Side-chain preferences of a minibinder against a CheW-like protein

The target is a CheW-like domain-containing protein from Undibacterium: MNNFAAPTDNASSANRQILNELRDEFDLSFSQQAGAGSEQAENFLVLKIAGDPYALRVSEISGLYADRAITALPSPVPELIGLSGFRGQVTPVYDLASLLGYPRAAKPKWIAALRHAAPVALAFEEFHIHLSITAQQITGLEKDSHLHDAIQTEGAVFPIIELHSVLKEIQQRADTARTIKER

The starting design is a minibinder of 73 residues: MSEEEKEELKKELSELIREANEIFDKHMERLRRFAEEHGDESLYEKLRTYAIIKQFERLMELMEVREEIEKNQ

Co-folded model of the target and the binder:
């Protein structure tokens, strides 16, 4: 249902006023808060998967969506939730929690469309924060199949999900399922 | 544009991106406190959802501009 994203009646009037004021203040602050300090930085989304924090590189994402309907599809790949449409493009949506070995998310609110040659998106339960991170804040982890590095902050550690590794595993699982079903 | 001017612009865009995230966090904390004071968690969640998406879209636009400058090196 797209009604929450569009101002369609009087019930949303106060919400729209507050939102317009916040947007205007943000735009003004952005234009007047020119930078101090010039360290090279990379931007991350920190999200929560089964209550645990993880980071995605913004440079690997082409869109972020909330409260989108996903049309379920029967599939031999259990991590595939189904299809959704973004900017007129039909996109397969996978459950990020199950790709990382957690139980499948019951009600994922968020979908990150990936910047990838083929349309693909990952669904997850909860957004946490945006971060701008320098290389000095990134440390190596004992390698996991999808977790190679982490962001180190003063109060938290956020493992970085290696999206190319995740997508490769999806393809391998799909290829294996086809081979087993071969007639 | 000269290579020096390109590098200076990329550095400025990176700084603007970092600062945009910091400003957004401050605004979201103000909004959260407002919602707590008035007991309006549903309004807070709707505004938070919208703001997160808009911040991401703005960051992506700035990053695309920076990448275009790099590609023309």
């Amino acid at each position: 249902m797209n009604n929450f994203a569009a101002p369609t009646d009087n019930a949303s009037s106060a919400n729209r006023q507050i939102l317009n004021e916040l947007r205007d203040e943000f735009d003004l602050s952005f234009s007047q808060q020119a930078g101090a300090g010039s360290e090279q930085a990379e931007n991350f989304l920190v999200l929560k998967i089964a209550g645990d924090p993880y980071a995605l590189r913004v440079s690997e994402i082409s869109g972020l969506y909330a409260d989108r309907a996903i049309t379920a599809l029967p599939s031999p790949v259990p991590e595939l939730i189904g299809l959704s449409g973004f900017r007129g493009q039909v996109t397969p949506v996978y459950d990020l929690a199950s790709l990382l070995g957690y139980p499948r998310a019951a009600k994922p609110k968020w979908i990150a469309a990936l910047r990838h040659a083929a349309p693909v998106a990952l669904a997850f339960e909860e957004f946490h924060i945006h971060l701008s991170i320098t290389a000095q804040q990134i440390t190596g982890l004992e390698k996991d199949s999808h977790l190679h590095d982490a962001i180190q902050t003063e109060g938290a550690v956020f493992p970085i999900i290696e999206l190319h590794s995740v997508l490769k595993e999806i393809q391998q699982r799909a290829d294996t399922a086809r081979t087993i079903k071969e007639r | 544009m000269s290579e020096e001017e390109k590098e200076e612009l990329k550095k400025e865009l990176s700084e603007l991106i970092r600062e945009a995230n910091e400003i957004f966090d401050k605004h979201m904390e103000r909004l959260r406190r407002f919602a707590e004071e008035h007991g309006d968690e549903s309004l807070y969640e709707k505004l938070r959802t919208y703001a997160i998406i808009k911040q991401f879209e703005r960051l992506m636009e700035l990053m695309e501009v920076r990448e275009e400058i790099e590609k023309n090196q």

The site combines a target helix bearing Leu19, Phe26, Asp27 and Phe30, the loop that follows it, and a surface of strands bearing Asn43, Leu45, Leu64, Trp110 and His130. The binder lays two helices across it, the first mainly along the target's helix and loop, the second touching both helix and strands. Every structure and effect described here comes from computational prediction rather than measurement. Each step swaps binder residues in the parent sequence, the best design up to that point.

The first step combines Leu43→Gly, Met60→Ile and Met63→Ile, and computed binding stays about the same. Gly43 gives up the leucine's contact with target Asn15, position 60 moves from target Ser62 to Val58, and Ile63 only grazes the target where methionine lay against Val58 and Ser59. A salt bridge forms between binder Glu64 and target Arg115 while another, between binder Arg58 and target Asp27, disappears. Gains and losses may cancel, and the parent sequence stands.

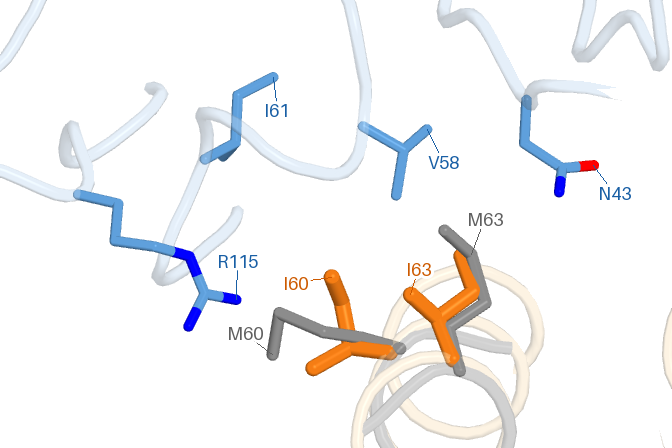
Met60→Ile and Met63→Ile near target Asn43, Val58 and Arg115, with the old binder overlaid on the new pose, old side chains in gray, new ones in orange and target residues in blue. Dashes in these pictures mark polar contacts in a single prediction; the description keeps to bonds found in a majority of the models.

With Glu15→Gln, Ile23→Ala and Asp25→Glu, computed binding holds level. Position 15 lets go of target Gly35 and Gly37, and the small Ala23 no longer reaches target Ser29 and Gln33, whereas the longer Glu25 meets target Ile129. Either the lost contacts matter little or the new one offsets them. None of the swaps is kept.

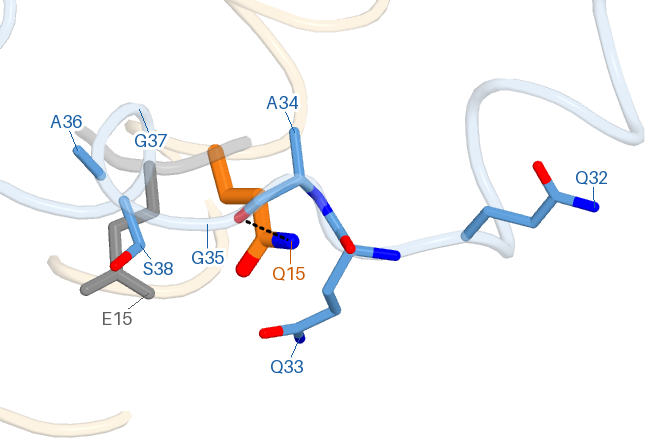
Glu15→Gln beside the target stretch from Gln32 to Ser38.

Lys11→Arg with Leu16→Ala leaves computed binding essentially unchanged. Binder Lys11 only skims target Ser38, and arginine finds no lasting partner. Alanine removes the contact of binder Leu16 with target Phe30, which suggests that this hydrophobic pairing is dispensable. The parent sequence is retained.

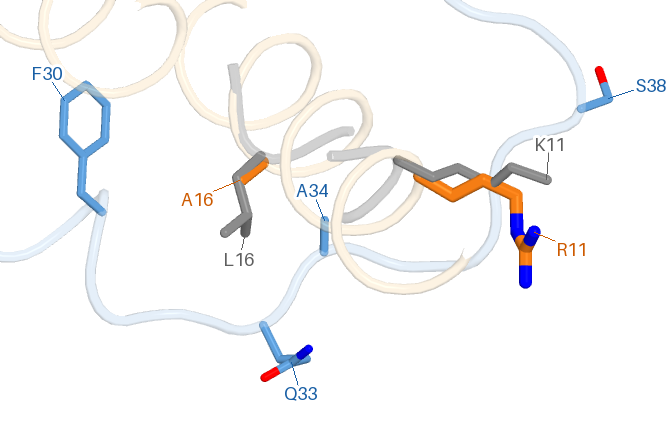
Lys11→Arg and Leu16→Ala with target Phe30, Gln33, Ala34 and Ser38.

Pairing Phe24→Leu with Leu62→Ile makes no appreciable difference to computed binding. Leu24 scarcely reaches target His130, on which the aromatic ring rested, and Ile62 loses the leucine's contact with target Phe30. A new salt bridge from binder Glu67 to target Arg115 may compensate, but the pair is not adopted.

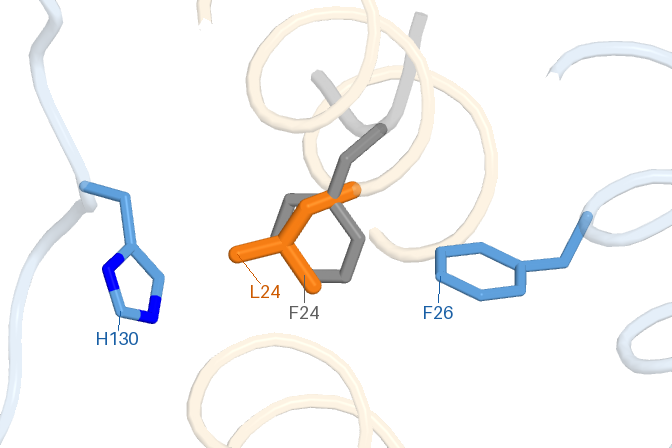
Phe24→Leu beside target Phe26 and His130.

The next step makes Ser14→Asn, Lys46→Arg and Lys54→Arg, and computed binding goes up. Asn14 rests against target Gln40 and Arg54 forms a salt bridge with target Asp27, both from positions that had no stable contact. Arg46 loses the lysine's faint touch on target Asn15. Elsewhere, binder Asn21 gains a hydrogen bond to target Ser132, binder Arg66 gains one to the backbone of target Ala41, and binder Leu59 meets target Asn43. Arginine's long reach and flat, charged end suit a carboxylate, so the Asp27 bridge is a plausible contributor, although no swap is tested separately. All three enter the parent sequence.

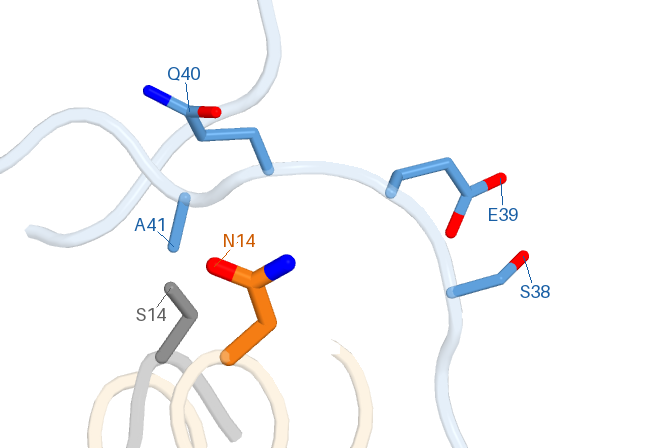
Ser14→Asn next to target Ser38, Glu39, Gln40 and Ala41.

Leu59→Gln, made alone, sends computed binding down. Leucine lies against target Asn43 and His130, while glutamine keeps only Asn43. The binder shifts, and its Asn14 and Glu15 lose contacts with the target loop. A polar amide is probably a poor substitute for a nonpolar side chain on this part of the strands, so Leu59 stays.

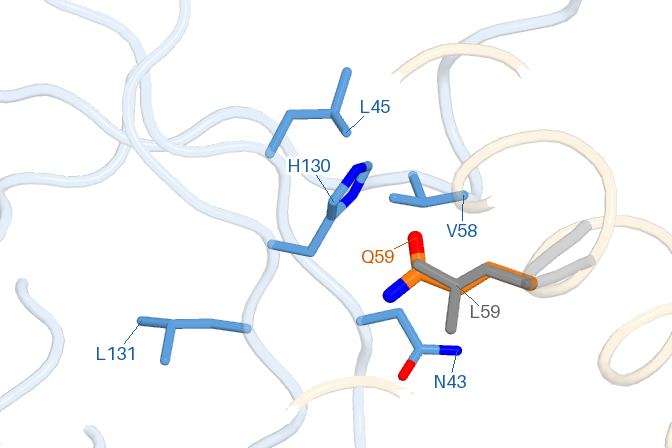
Leu59→Gln among target Asn43, Leu45, Val58 and His130, with the old binder overlaid on the new pose.

After Asn14→Arg, computed binding falls sharply. Arginine still touches target Gln40, but the binder moves, separating its Glu15 from target Gly35 and its Asn21 from target His130 and Ser132. The long, charged side chain seemingly fits beside this loop only at the expense of neighbouring contacts. Asparagine is retained.

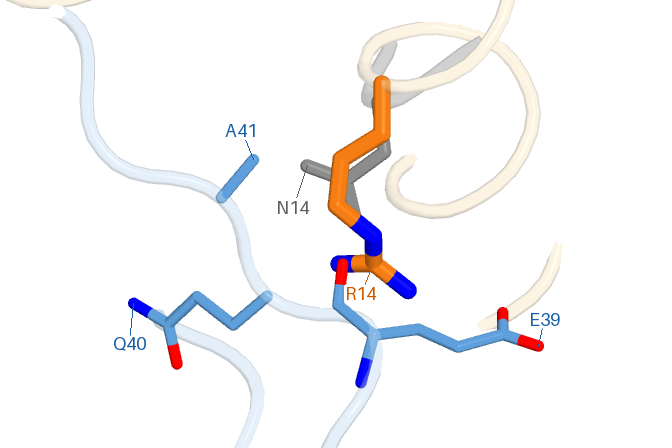
Asn14→Arg by target Glu39, Gln40 and Ala41, with the old binder superimposed on the new pose.

Together, Leu16→Arg, Ile23→Thr and Arg30→Asn lower computed binding. Arg16 only brushes target Gln33, where leucine sits in the parent sequence, and Thr23 keeps just a trace of the isoleucine's contact with target Ser29 and none with Gln33. The short, neutral Asn30 loses the salt bridge to target Glu25, and binder Asn21 and Phe24 also lose contacts. The missing charge pair is a reasonable suspect, but the effects cannot be separated, and all three swaps are dropped.

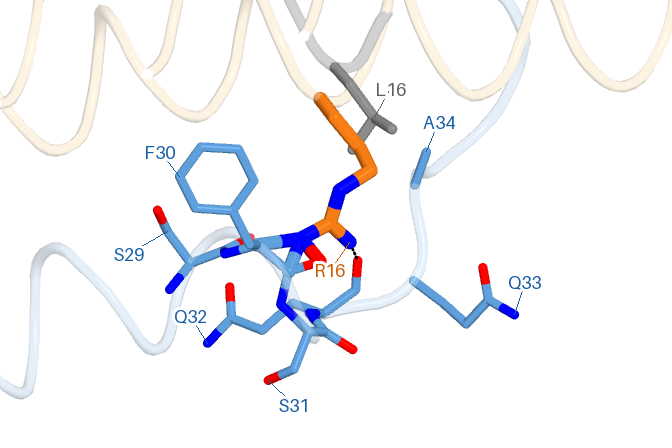
Leu16→Arg alongside target residues Ser29 to Ala34.

When His27→Tyr accompanies Met60→Trp, computed binding goes down. Tyr27 keeps target Phe26 and trades Glu25 for Leu22, while Trp60 replaces contact with target Ser62 by a hydrogen bond to the backbone of Ile61. Binder Arg58 and Leu62 come away from target Phe26 and Phe30, respectively. The larger rings may disturb how the helices sit, and neither is kept.

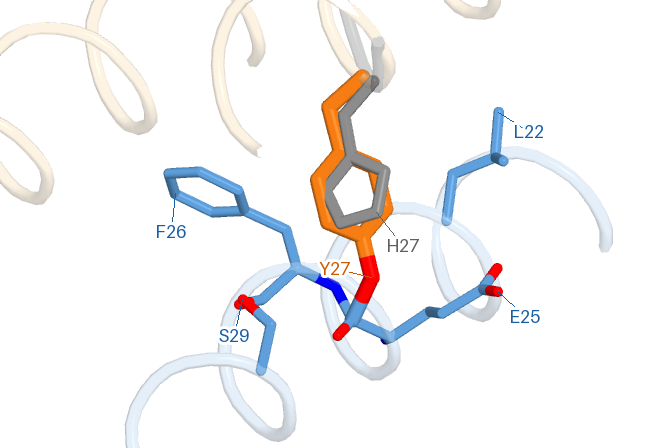
His27→Tyr facing target Leu22, Glu25, Phe26 and Ser29.

Asn21→Phe and Ile23→Met leave computed binding about where it was. Phe21 exchanges hydrogen bonds to target Asn43 and Ser132 for packing along His130, Leu131 and Ser132. Met23 holds target Ser29 but not Gln33. Broader packing may make up for the polar contacts, and the parent sequence is unaltered.

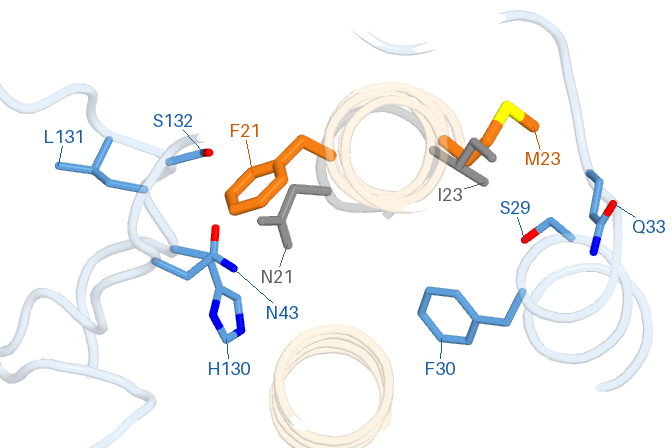
Asn21→Phe and Ile23→Met with target Ser29, Gln33, Asn43, His130 and Ser132.

Combining Leu47→Met, Ile52→Phe and Ile53→Gln drives computed binding far down. In the parent sequence, Leu47 touches target Leu19, Ile53 touches target Trp110, and Ile52 nestles against target Trp110 and Phe127 while its backbone hydrogen-bonds to His130. The variant cannot be placed reliably on the target, so its contacts are unknown. Crowding at position 52 or lost hydrophobic surface at 53 could be responsible. The set is discarded.

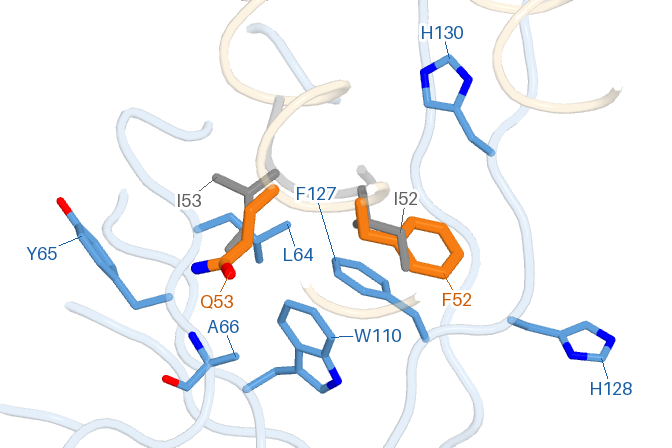
Ile52→Phe and Ile53→Gln with target Leu64, Trp110, Phe127 and His130.

On its own, Ile23→Val has little effect on computed binding. The shorter valine loses target Ser29 and Gln33, and binder Asn21, His27 and Arg58 also shed contacts. As with the earlier alanine and methionine variants, packing at position 23 appears to count for little. Isoleucine stays.

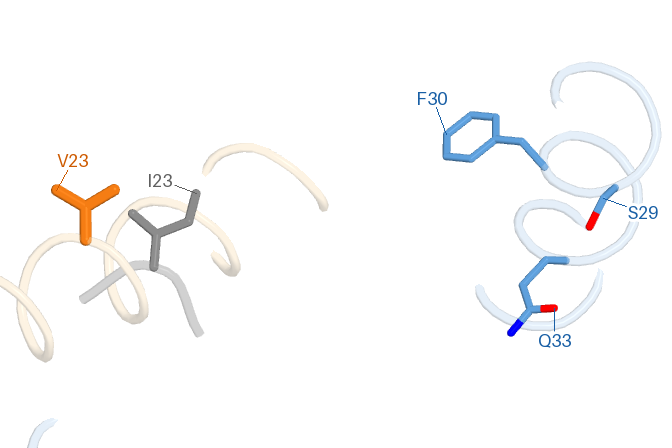
Ile23→Val near target Ser29, Phe30 and Gln33.

With Leu43→Gln, Ile52→Arg and Phe56→Tyr, computed binding drops steeply. Before the swaps, binder Leu43 touches target Asn15, binder Ile52 lies on target Trp110 and Phe127, and binder Phe56 occupies a pocket that includes target Leu45, Val58, Ile61 and Leu64. Afterwards there is no dependable arrangement of the complex to inspect. Burying a charge or a hydroxyl in such nonpolar surroundings would probably be costly. Both steps that alter Ile52 fare very badly, though neither isolates it, and these swaps are also rejected.

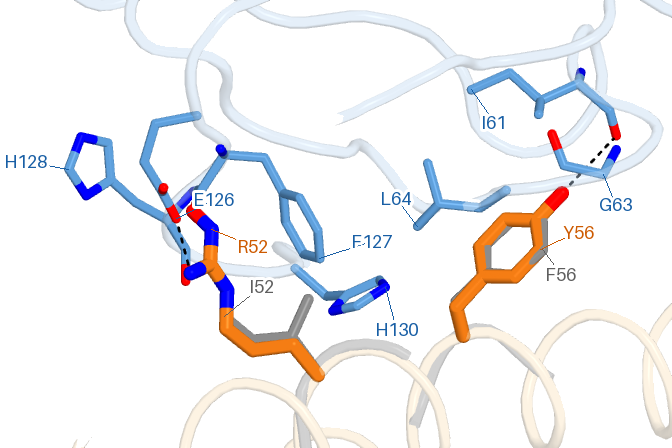
Phe56→Tyr and Ile52→Arg with target Ile61, Leu64, Phe127 and His130.

The single swap Gln55→His raises computed binding. Glutamine lies against target Phe26 and His130, yet histidine makes only glancing contact with His130, so the local contacts do not explain the gain. Binder Asn21 now hydrogen-bonds to target His130 instead of Ser132, binder His27 reaches target Leu22, and binder Phe56 trades target Ile61 for Phe127. The backbone hydrogen bond from binder Ile52 to target His130 is lost. The ring may act indirectly by letting its neighbours settle differently. His55 joins the parent sequence.

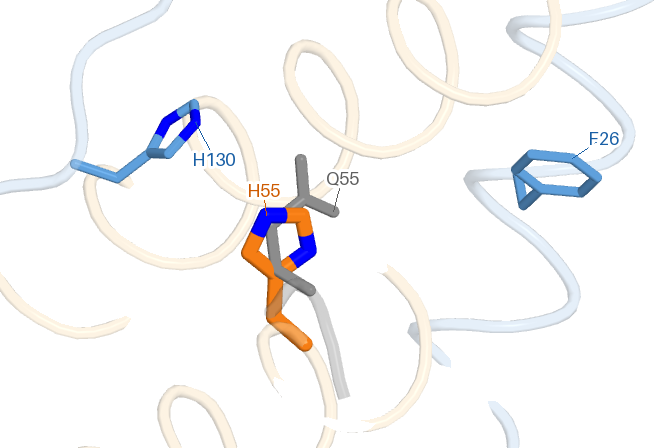
Gln55→His beside target Phe26 and His130.

Leu16→Glu and Met60→Ile together take computed binding up. Leu16 has no lasting contact in this parent sequence, and glutamate merely skims target Ala34. The branched Ile60 keeps the methionine's contacts with target Ile61, Ser62 and Gly63 but releases Val58. The gains lie far away, where binder Phe34, His38 and Asp40 engage target Leu19, Asn15 and Arg16, respectively, the last by a salt bridge. These may outweigh a lost hydrogen bond from binder Arg48 to the backbone of target His128. Both swaps are carried forward, though neither can be credited alone, and Met60→Ile brought no net gain in its earlier combination.

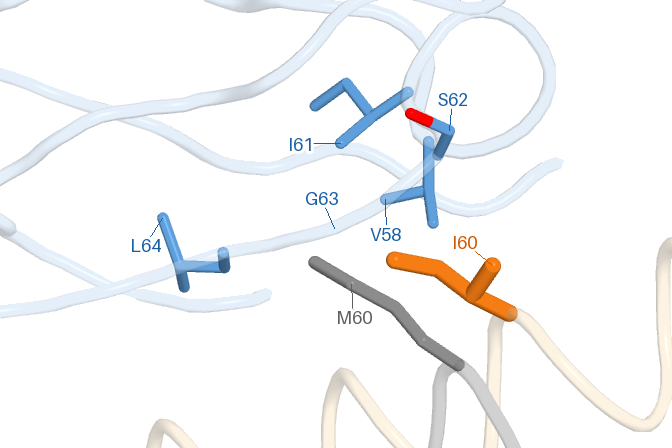
Met60→Ile with target Val58 and the stretch from Ile61 to Leu64.

Following His27→Arg and Phe34→Trp, computed binding is roughly steady. Arg27 leaves target Leu22 and Phe26 for a light touch on Glu25, and Trp34 loses the phenylalanine's contacts with target Asn15, Ile18 and Leu19. The binder shifts, and its Glu15, Ile23 and Phe24 lose contacts too. The contacts do not explain why this costs so little. The parent sequence stands.

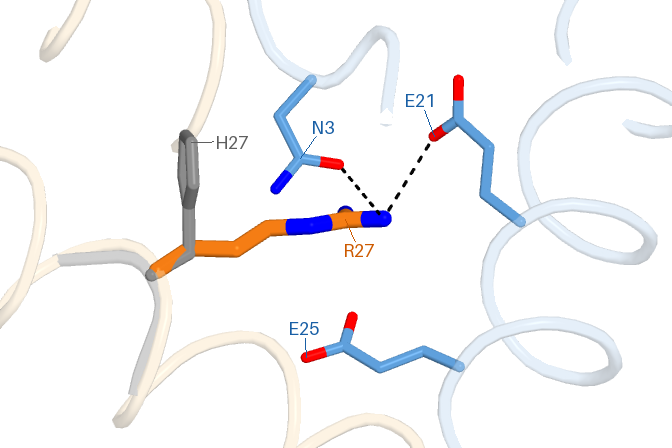
His27→Arg with target Asn3, Glu21 and Glu25, the old binder overlaid on the new pose.

Glu45→Arg with Phe56→Val brings computed binding down. Neither residue at binder position 45 holds a contact with the target. Val56 still reaches target Leu45 and Leu64 but loses Val58, Phe127 and His130, so an underfilled pocket is the likelier cause, although the charge reversal may contribute. Binder His38 and Asp40 also part from target Asn15 and Arg16. New contacts by binder Arg48 and Met63 do not make up the difference, nor does ending the close approach of binder Arg46 to the like-charged target Arg16. Neither swap is kept.

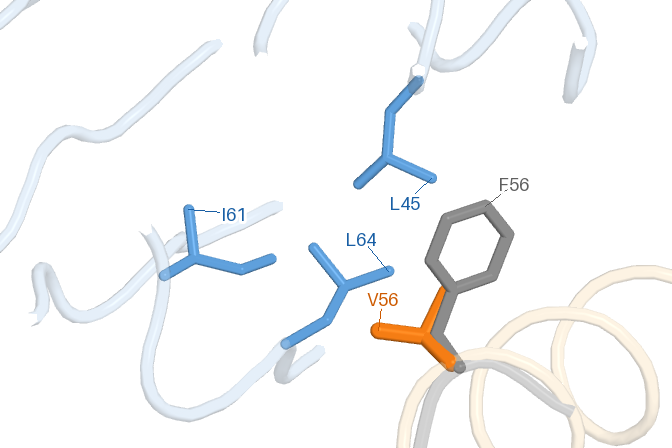
Phe56→Val among target Leu45, Ile61 and Leu64, with the old binder superimposed on the new pose.

The best design overall carries Ser14→Asn, Leu16→Glu, Lys46→Arg, Lys54→Arg, Gln55→His and Met60→Ile. Its computed binding is far above that of the starting design, and its interface is predicted with confidence.

Its sequence is: MSEEEKEELKKELNEEIREANEIFDKHMERLRRFAEEHGDESLYERLRTYAIIRHFERLIELMEVREEIEKNQ

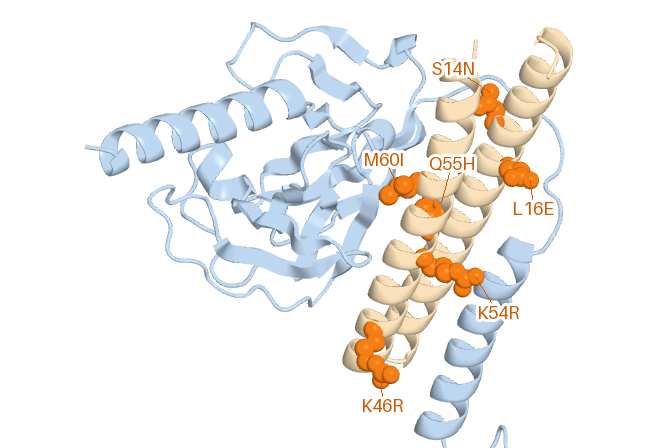
The whole final complex, with the target in pale blue, the binder in pale orange and the side chains that differ from the start as orange spheres.

Against this target, the predictions favor a hydrophobic face on the binder's second helix: Ile52 on target Trp110 and Phe127, Phe56 in the pocket around target Leu45, Val58 and Leu64, Leu59 by target Asn43 and Val58, and Ile60 along target Ile61 to Gly63. Of these, only Leu59 is tested alone. They also favor histidine over glutamine at binder position 55, and a compact polar residue at position 14 beside target Gln40. Around this core, the favored design pairs opposite charges, with binder Arg30, Asp40 and Arg54 meeting target Glu25, Arg16 and Asp27, and binder Glu64 and Glu67 meeting target Arg115. Binder positions 16 and 23 appear comparatively tolerant.

The predictions argue against arginine at binder position 14 and glutamine at 59. Less certainly, because the evidence comes from combined swaps, they disfavor bulk or charge at 52, a polar residue at 53, a smaller or hydroxyl-bearing side chain at 56, larger rings at 27 and 60 together, and loss of the positive charge at 30.